# Side-chain swaps in a minibinder against Symbiodinium PP5

The target was PP5 from Symbiodinium, possibly a single domain of it: MAEAERVRQQGNMAVKAGHWREAIEFYTQALGLVGMHTGCREHALILGNRCHCYMRLGRHGDARADAERAVEVDPTYTKGLYRLALCQKELSDLAGAWESATRAAALEPTNPEISVLQATIARLEG

The starting binder had 67 residues: QLSPREELLVLVFEDIPDLDDTEPGRELDRVIDRFLREFGSLSEEEFRARRREFEDAWDEYLEYIEQ

Predicted structure:
Amino acid sequence: MAEAERVRQQGNMAVKAGHWREAIEFYTQALGLVGMHTGCREHALILGNRCHCYMRLGRHGDARADAERAVEVDPTYTKGLYRLALCQKELSDLAGAWESATRAAALEPTNPEISVLQATIARLEG
Amino acid sequence: QLSPREELLVLVFEDIPDLDDTEPGRELDRVIDRFLREFGSLSEEEFRARRREFEDAWDEYLEYIEQ
Repeated sequence: MAEAERVRQQGNMAVKAGHWREAIEFYTQALGLVGMHTGCREHALILGNRCHCYMRLGRHGDARADAERAVEVDPTYTKGLYRLALCQKELSDLAGAWESATRAAALEPTNPEISVLQATIARLEG
Repeated sequence: QLSPREELLVLVFEDIPDLDDTEPGRELDRVIDRFLREFGSLSEEEFRARRREFEDAWDEYLEYIEQ
């Protein structure tokens, strides 16, 4: 767990630098290190971080897979739900995007980024 | 076109990774949470103060994990 945290931190530094491919490599290594603890909050957060990196590279299918798994591991992970909604929107799954964004809004009702996303999805559906 | 406040909002919510459970990581989370709560009510001077707080907390986190 401590080794996985250190590798995850290396991913965080790569994200700050805009080195998305490097960040993915570090987060993937960290996921391997948490292997037998795959149902924990830390696992979900690493998946959410890797999802964001995939989004920045335009790899929306890979991003969605990570976000779906992250939310499955921790259904109260607001940013994971938000990222899942973004992935679903980019993949034209607007019904799924609405459901995911609405779940995120229920967890953080005052978050303006989630409200903006919901409005965007509603506009695209109508 | 995004205002400076909206640009910071996007950065803190979308671009900052979910951090580990370290003291600097928890402090950055607190700073971000405060900004999100206050987003619509900050004066220009208050916004500049909150941006400085975020920048300092982010730098402190990065310095901590580089050790």

The site was mostly helical. The binder's first helix lay against target K79, Y82, P112 and E113, the following loop ran past the target's basic R8, K79 and R83, and the third helix covered target Q9, N12, M13 and K16. Nothing was measured in the lab: both the structures and the verdicts were computed. Each candidate made one swap in the baseline, the best binder up to that point.

1. D18->F was predicted to be detrimental to binding. In the binder's loop, the aspartate had formed salt bridges with target K79 and R83 and a hydrogen bond with Y77, alongside backbone hydrogen bonds to R8 and N49. The candidate could not be placed reliably on the target, probably because a bulky, uncharged ring suited this polar, basic patch poorly. The aspartate stayed.

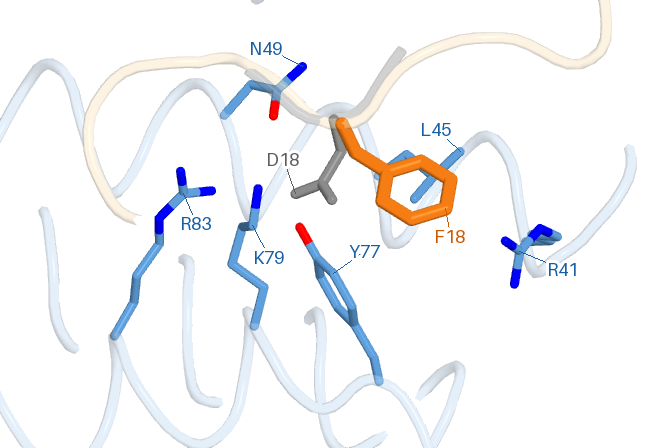
Binder swap D18->F, with the old side chain gray, the new one orange, and target residues including N49, Y77, K79 and R83 blue. Throughout, dashed lines are the polar contacts of just the one model drawn; the text follows the consensus of the predictions, so the two can differ.

2. With F13->Y, predicted binding went up, and this became the baseline. Like phenylalanine, the tyrosine in the first helix lay against target K79, Y82, N111 and E113, with a backbone hydrogen bond to K79. Contact with target I114 was lost, as was the packing of binder D18 against target K79. A hydroxyl may suit these partly polar surroundings, but no new hydrogen bond appeared to explain the gain.

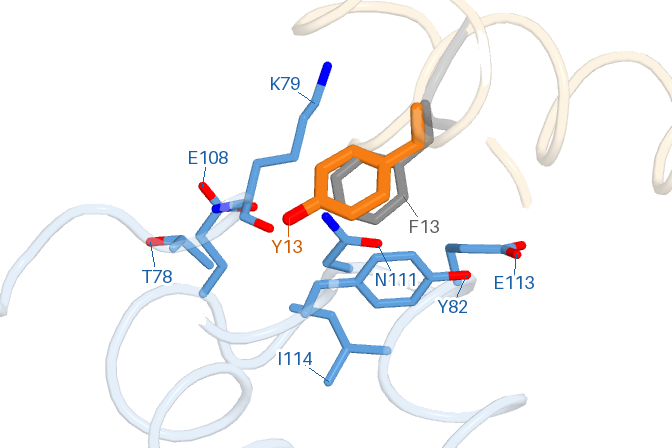
F13->Y among target K79, Y82, N111, E113 and I114.

3. The Y13->K candidate showed far poorer predicted binding and was dropped. Lysine might have paired with target E113, but the model found no convincing arrangement for the complex. I suspect a thin, flexible chain could not replace the ring against target Y82, and its charge may have been unwelcome beside target K79.

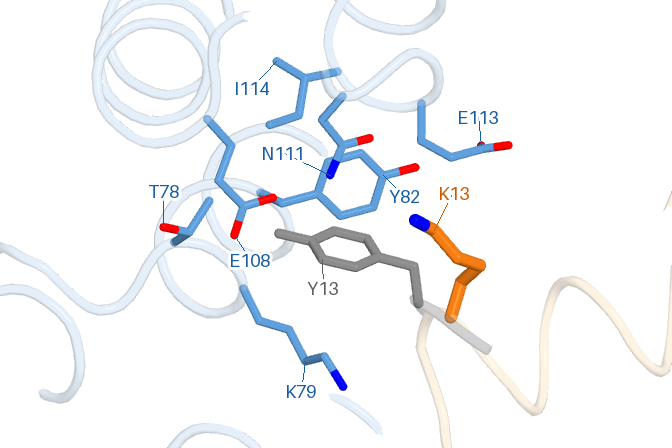
Y13->K with target K79, Y82, E108 and E113.

4. Expected affinity after L19->Y was sharply reduced, so leucine stayed. This loop residue's only contact had been a backbone hydrogen bond to target R8, which tyrosine could in principle also make. The candidate's placement was uncertain, and the contacts left the size of the loss unexplained.

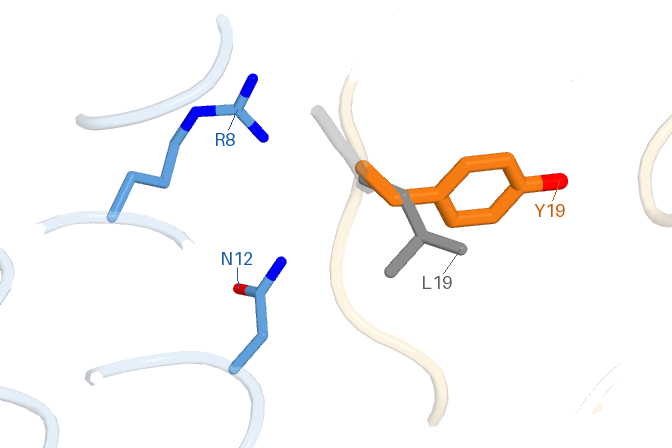
L19->Y beside target R8 and N12.

5. Y61->W was predicted to be very harmful to binding relative to the baseline. The tyrosine, in the third helix, had hydrogen-bonded to target N12. Tryptophan is aromatic too, but it is larger and lacks the hydroxyl, and either difference may explain why no reliable complex emerged. Tyrosine was retained.

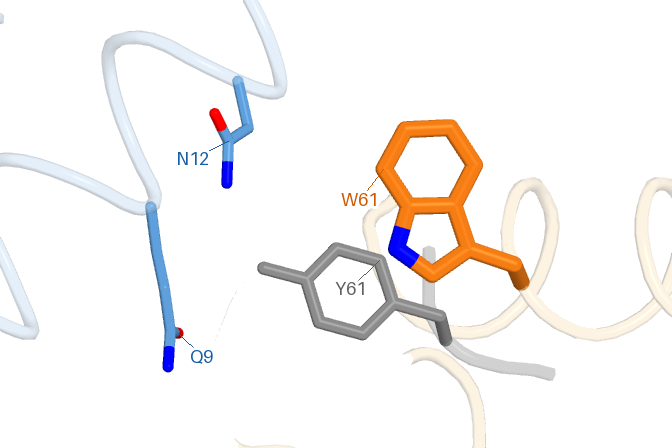
Y61->W beside target Q9 and N12.

6. With I65->L, modelled binding went down, and the swap was discarded. Both isomers rested on target Q9 and M13 from the third helix. The candidate even added contacts, from binder D15 to target H52 and from binder L62 to target M13. Isoleucine's branching may have fitted better, though the contacts offered no reason for the drop.

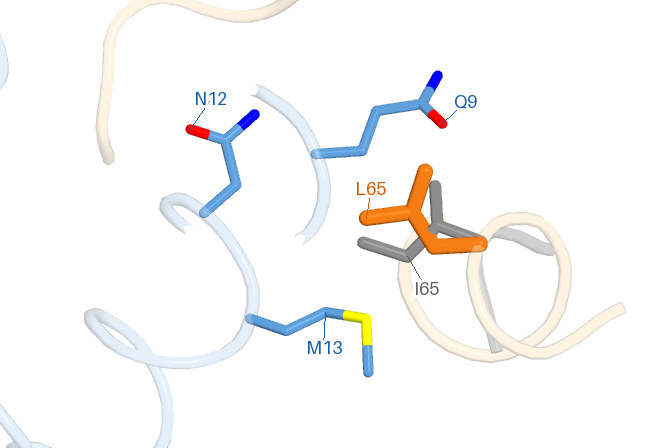
I65->L with target Q9, N12 and M13.

7. The L62->Y candidate showed better predicted binding and was carried forward. Leucine had reached only target K16, whereas tyrosine spread from the third helix across N12, M13 and K16. The broader side chain plausibly covered this surface more fully. The gain came despite the loss of the salt bridge between binder D18 and target K79.

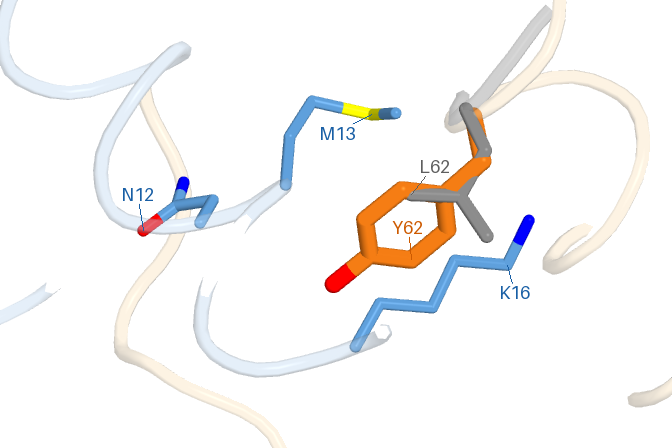
L62->Y with target N12, M13 and K16.

8. Computed affinity after Y61->M was greatly reduced, and the baseline stood. Methionine offered neither a ring nor a good substitute for the hydrogen bond to target N12, and the binder could not be positioned with confidence. Together with the tryptophan result, this suggested that the position needed tyrosine's particular shape and hydroxyl.

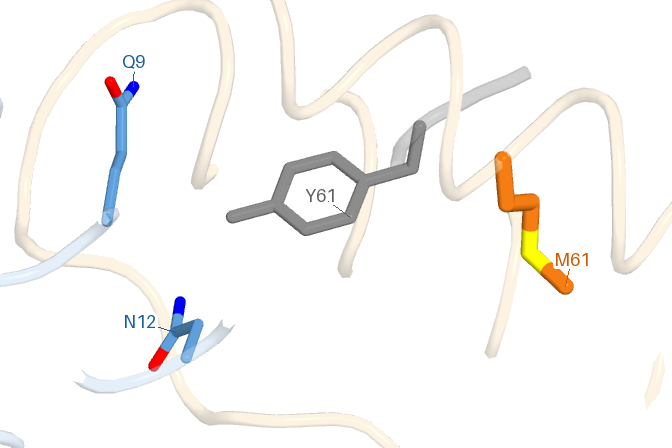
Y61->M, laid onto the earlier design's pose, beside target Q9 and N12.

9. I16->M was predicted to benefit binding, and it joined the baseline. This loop position kept its backbone hydrogen bond to target K79 and gained one to R83, while binder D18 lost its backbone bond to target R8. Since the new contact involved the main chain, I would guess that removing a beta-branched side chain let the loop settle differently.

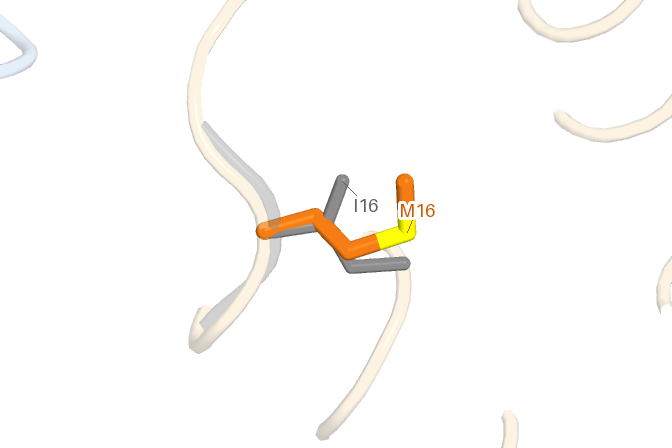
I16->M, with no target residue close enough to be drawn.

10. With Y62->F, predicted binding stayed about the same, so tyrosine remained. In the current baseline the tyrosine touched target M13 and K16. Phenylalanine touched both plus N12, while binder E14 lost a backbone hydrogen bond to target H52. The ring, more than its hydroxyl, therefore seemed to account for the advantage over leucine.

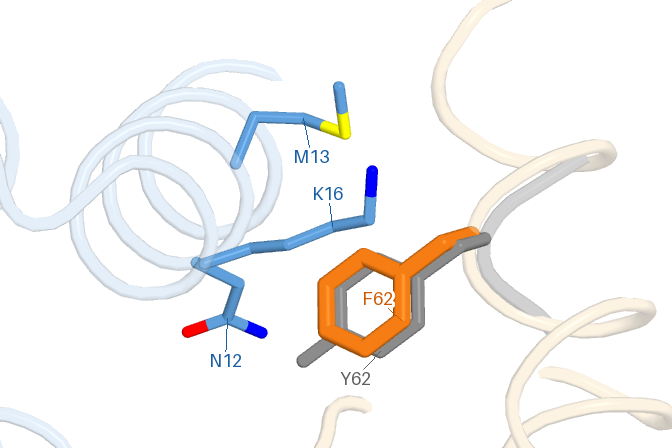
Y62->F with target N12, M13 and K16.

11. The W58->S candidate showed better computed binding and became the baseline. The tryptophan in the third helix had leaned on target K16, which serine only grazed. Elsewhere, binder E14 gained a backbone hydrogen bond to target R83, and binder L36 met target P112. Binder Y13 lost contact with target N111, and binder D18 lost its salt bridge to target R83. Removing the bulk may have let the whole binder reseat, which would make the benefit indirect.

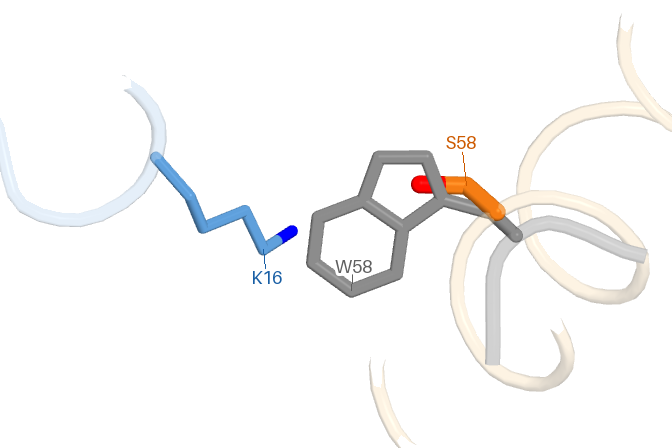
W58->S beside target K16.

12. Predicted affinity after Y13->R was much lower, and the swap was rejected. Arginine still lay against target Y82 and E113, and it hydrogen-bonded to N111, but it lost both the packing and the backbone bond with K79. Its neighbors in the first helix suffered too: binder L9 left target P112, and binder E14 lost its packing against target Y82 and its backbone bond to R83. The new hydrogen bond apparently could not make up for a less well seated helix.

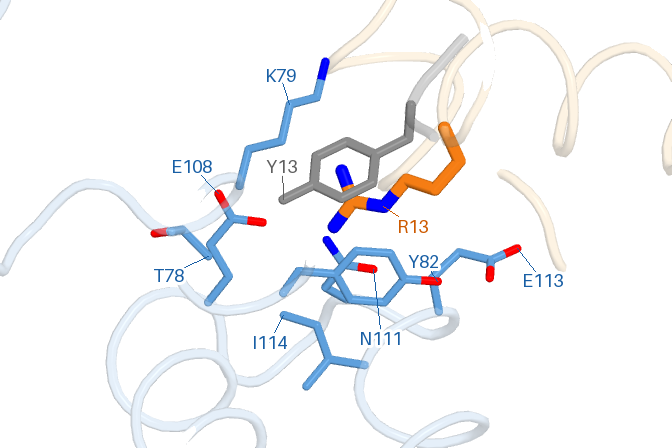
Y13->R among target K79, Y82, N111 and E113.

13. Y13->A was predicted to be strongly detrimental, so tyrosine stayed again. Alanine touched only target E113, giving up K79 and Y82. Because it introduced no charge, it pointed to the missing aromatic ring as the problem it shared with lysine and arginine.

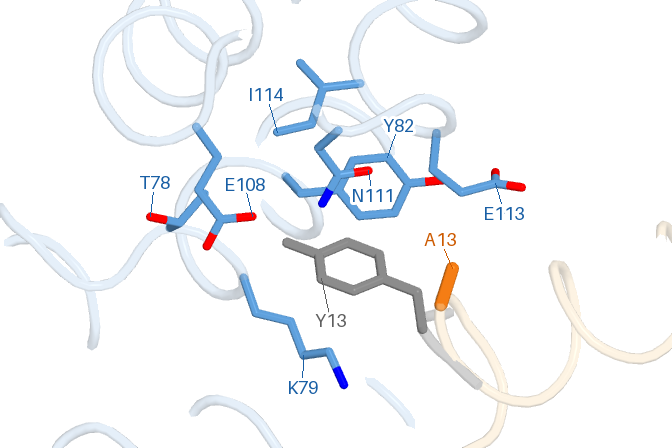
Y13->A among target K79, Y82, N111 and E113.

14. With P17->M, expected binding fell, and proline was kept. The loop proline had sat against target N12 and V15. Methionine held on to V15 but traded N12 for N49 and H52. Although binder Y13 and Y62 picked up packing contacts, binder E14 lost its hydrogen bond to target Y82. Proline's rigidity may have mattered more than the extra reach.

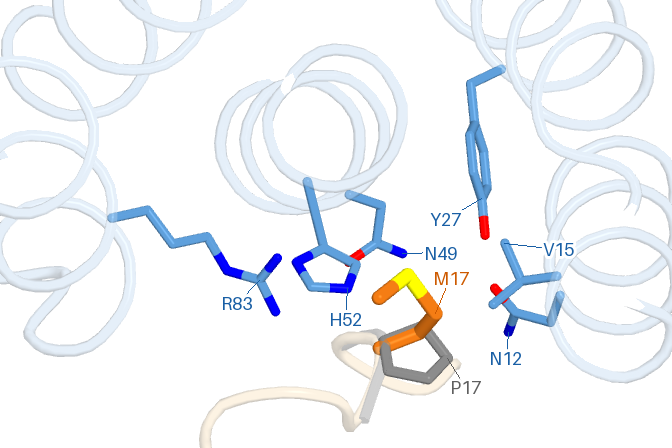
P17->M with target N12, V15, N49 and H52.

15. The P17->Q candidate showed poorer predicted binding and was also set aside. Glutamine touched target V15 and N49 but not N12, and the hydrogen bond from binder E14 to target Y82 disappeared again. A polar and a nonpolar chain had now caused the same losses, supporting the idea that proline held the loop in a useful shape.

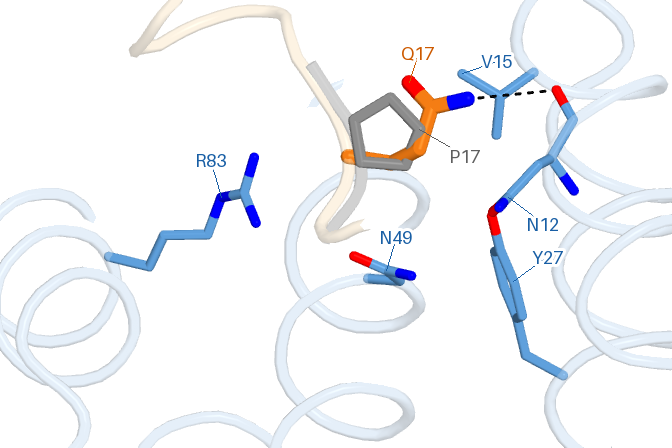
P17->Q with target N12, V15, Y27 and N49.

16. Modelled affinity after D15->N was essentially unchanged, and the baseline kept its aspartate. At the end of the first helix, that residue had formed a salt bridge with target R56, whereas asparagine only brushed H52 and R56. The bridge seemed to contribute little, as is common for ion pairs exposed to water.

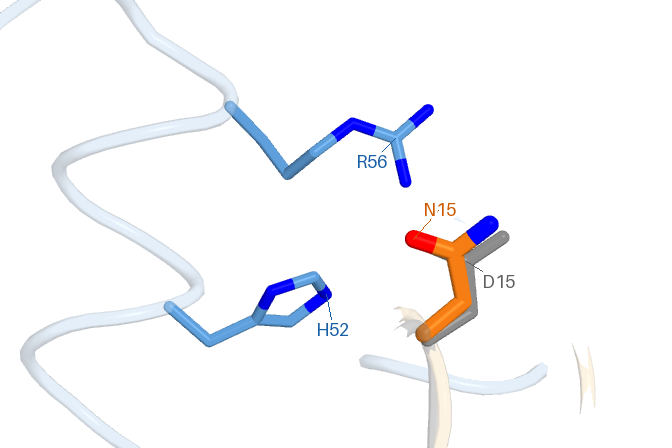
D15->N beside target H52 and R56.

17. M16->R was predicted to weaken binding and was not adopted. The loop's backbone hydrogen bonds to target K79 and R83 survived, but arginine put a positive charge close to K79. Repulsion from this basic patch was the simplest reading.

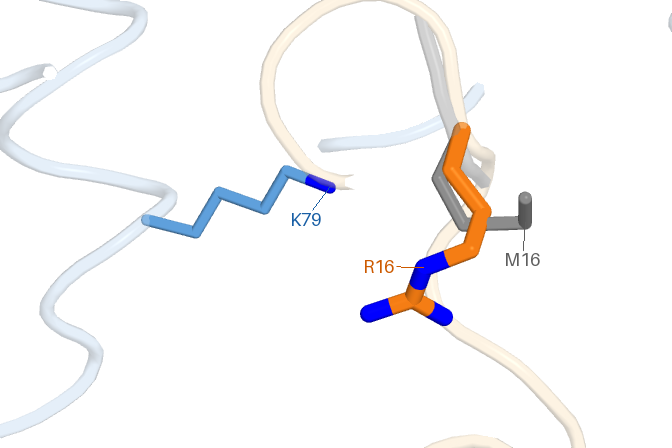
M16->R beside target K79.

18. With E14->W, computed binding went down, so glutamate stayed. From the first helix it had packed against target Y82 and L86, with a hydrogen bond to Y82 and a backbone bond to R83. Tryptophan kept L86 but otherwise engaged target H52, M55 and R56, and binder L36 came off target P112. The new packing and a backbone bond to H52 apparently did not repay those losses.

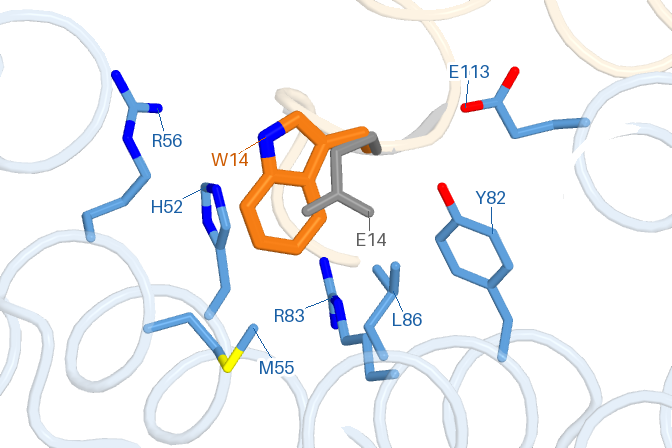
E14->W among target H52, M55, R56, Y82, R83 and L86.

19. The L36->Q candidate showed weaker predicted binding and was dropped. Leucine, in the second helix, had rested against target P112. Glutamine instead hydrogen-bonded to target E113, and binder E14 lost its backbone bond to target R83. A nonpolar contact with the proline ring was probably worth more than a polar bond competing with water.

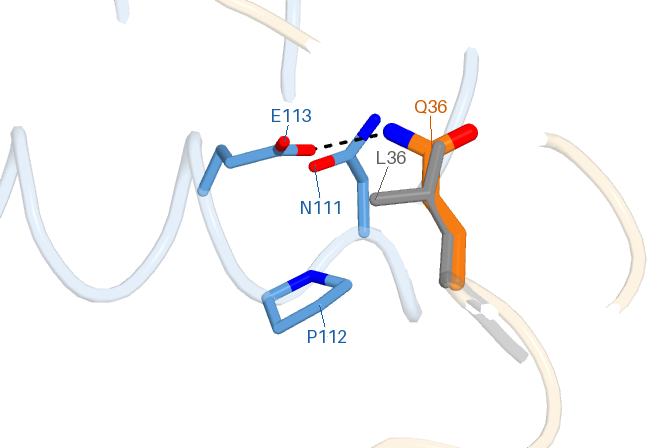
L36->Q with target N111, P112 and E113.

The best design overall was candidate 11, which carried F13->Y/I16->M/W58->S/L62->Y. It was predicted to bind far better than the starting binder, and its interface was modelled with confidence.

Its sequence was: QLSPREELLVLVYEDMPDLDDTEPGRELDRVIDRFLREFGSLSEEEFRARRREFEDASDEYYEYIEQ

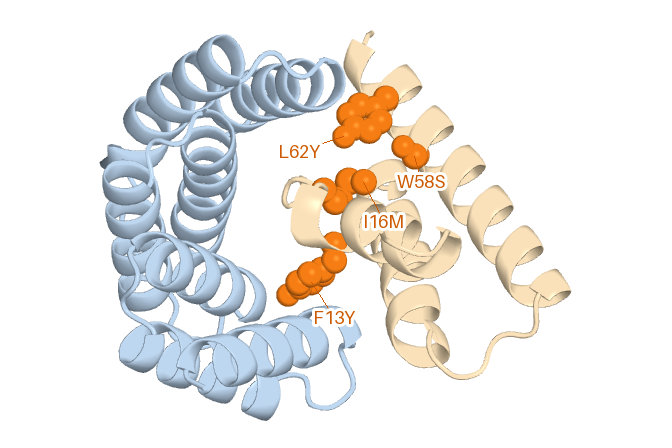
The final complex, with the target pale blue, the binder pale orange and the side chains that differ from the start as orange spheres.

In the binder's first helix, the predictions favored an aromatic ring at position 13, tyrosine over phenylalanine, against target K79, Y82 and E113. Alanine or a basic residue there was very costly. They also favored glutamate over tryptophan at binder position 14, hydrogen-bonded to target Y82, while the charge at 15 appeared dispensable. Target P112 was met by the binder's nonpolar L9, L36 and F39, of which only L36 was varied, and glutamine served less well there.

In the binder's loop, the predictions favored methionine at 16, proline at 17, aspartate at 18 and leucine at 19, with backbone hydrogen bonds to target R8, N49, K79 and R83. Positive charge at 16, flexible replacements at 17 and aromatic rings at 18 or 19 were the things to avoid. Binder D18 lost its salt bridges as the design improved, so its value may lie more in its fit against target L45, N49 and Y77.

In the binder's third helix, they favored tyrosine at 61, hydrogen-bonded to target N12, and either tyrosine or phenylalanine at 62, over target K16. Isoleucine did better than leucine at 65, against target Q9 and M13, and a small serine did better than tryptophan at 58, even though it hardly reached the target.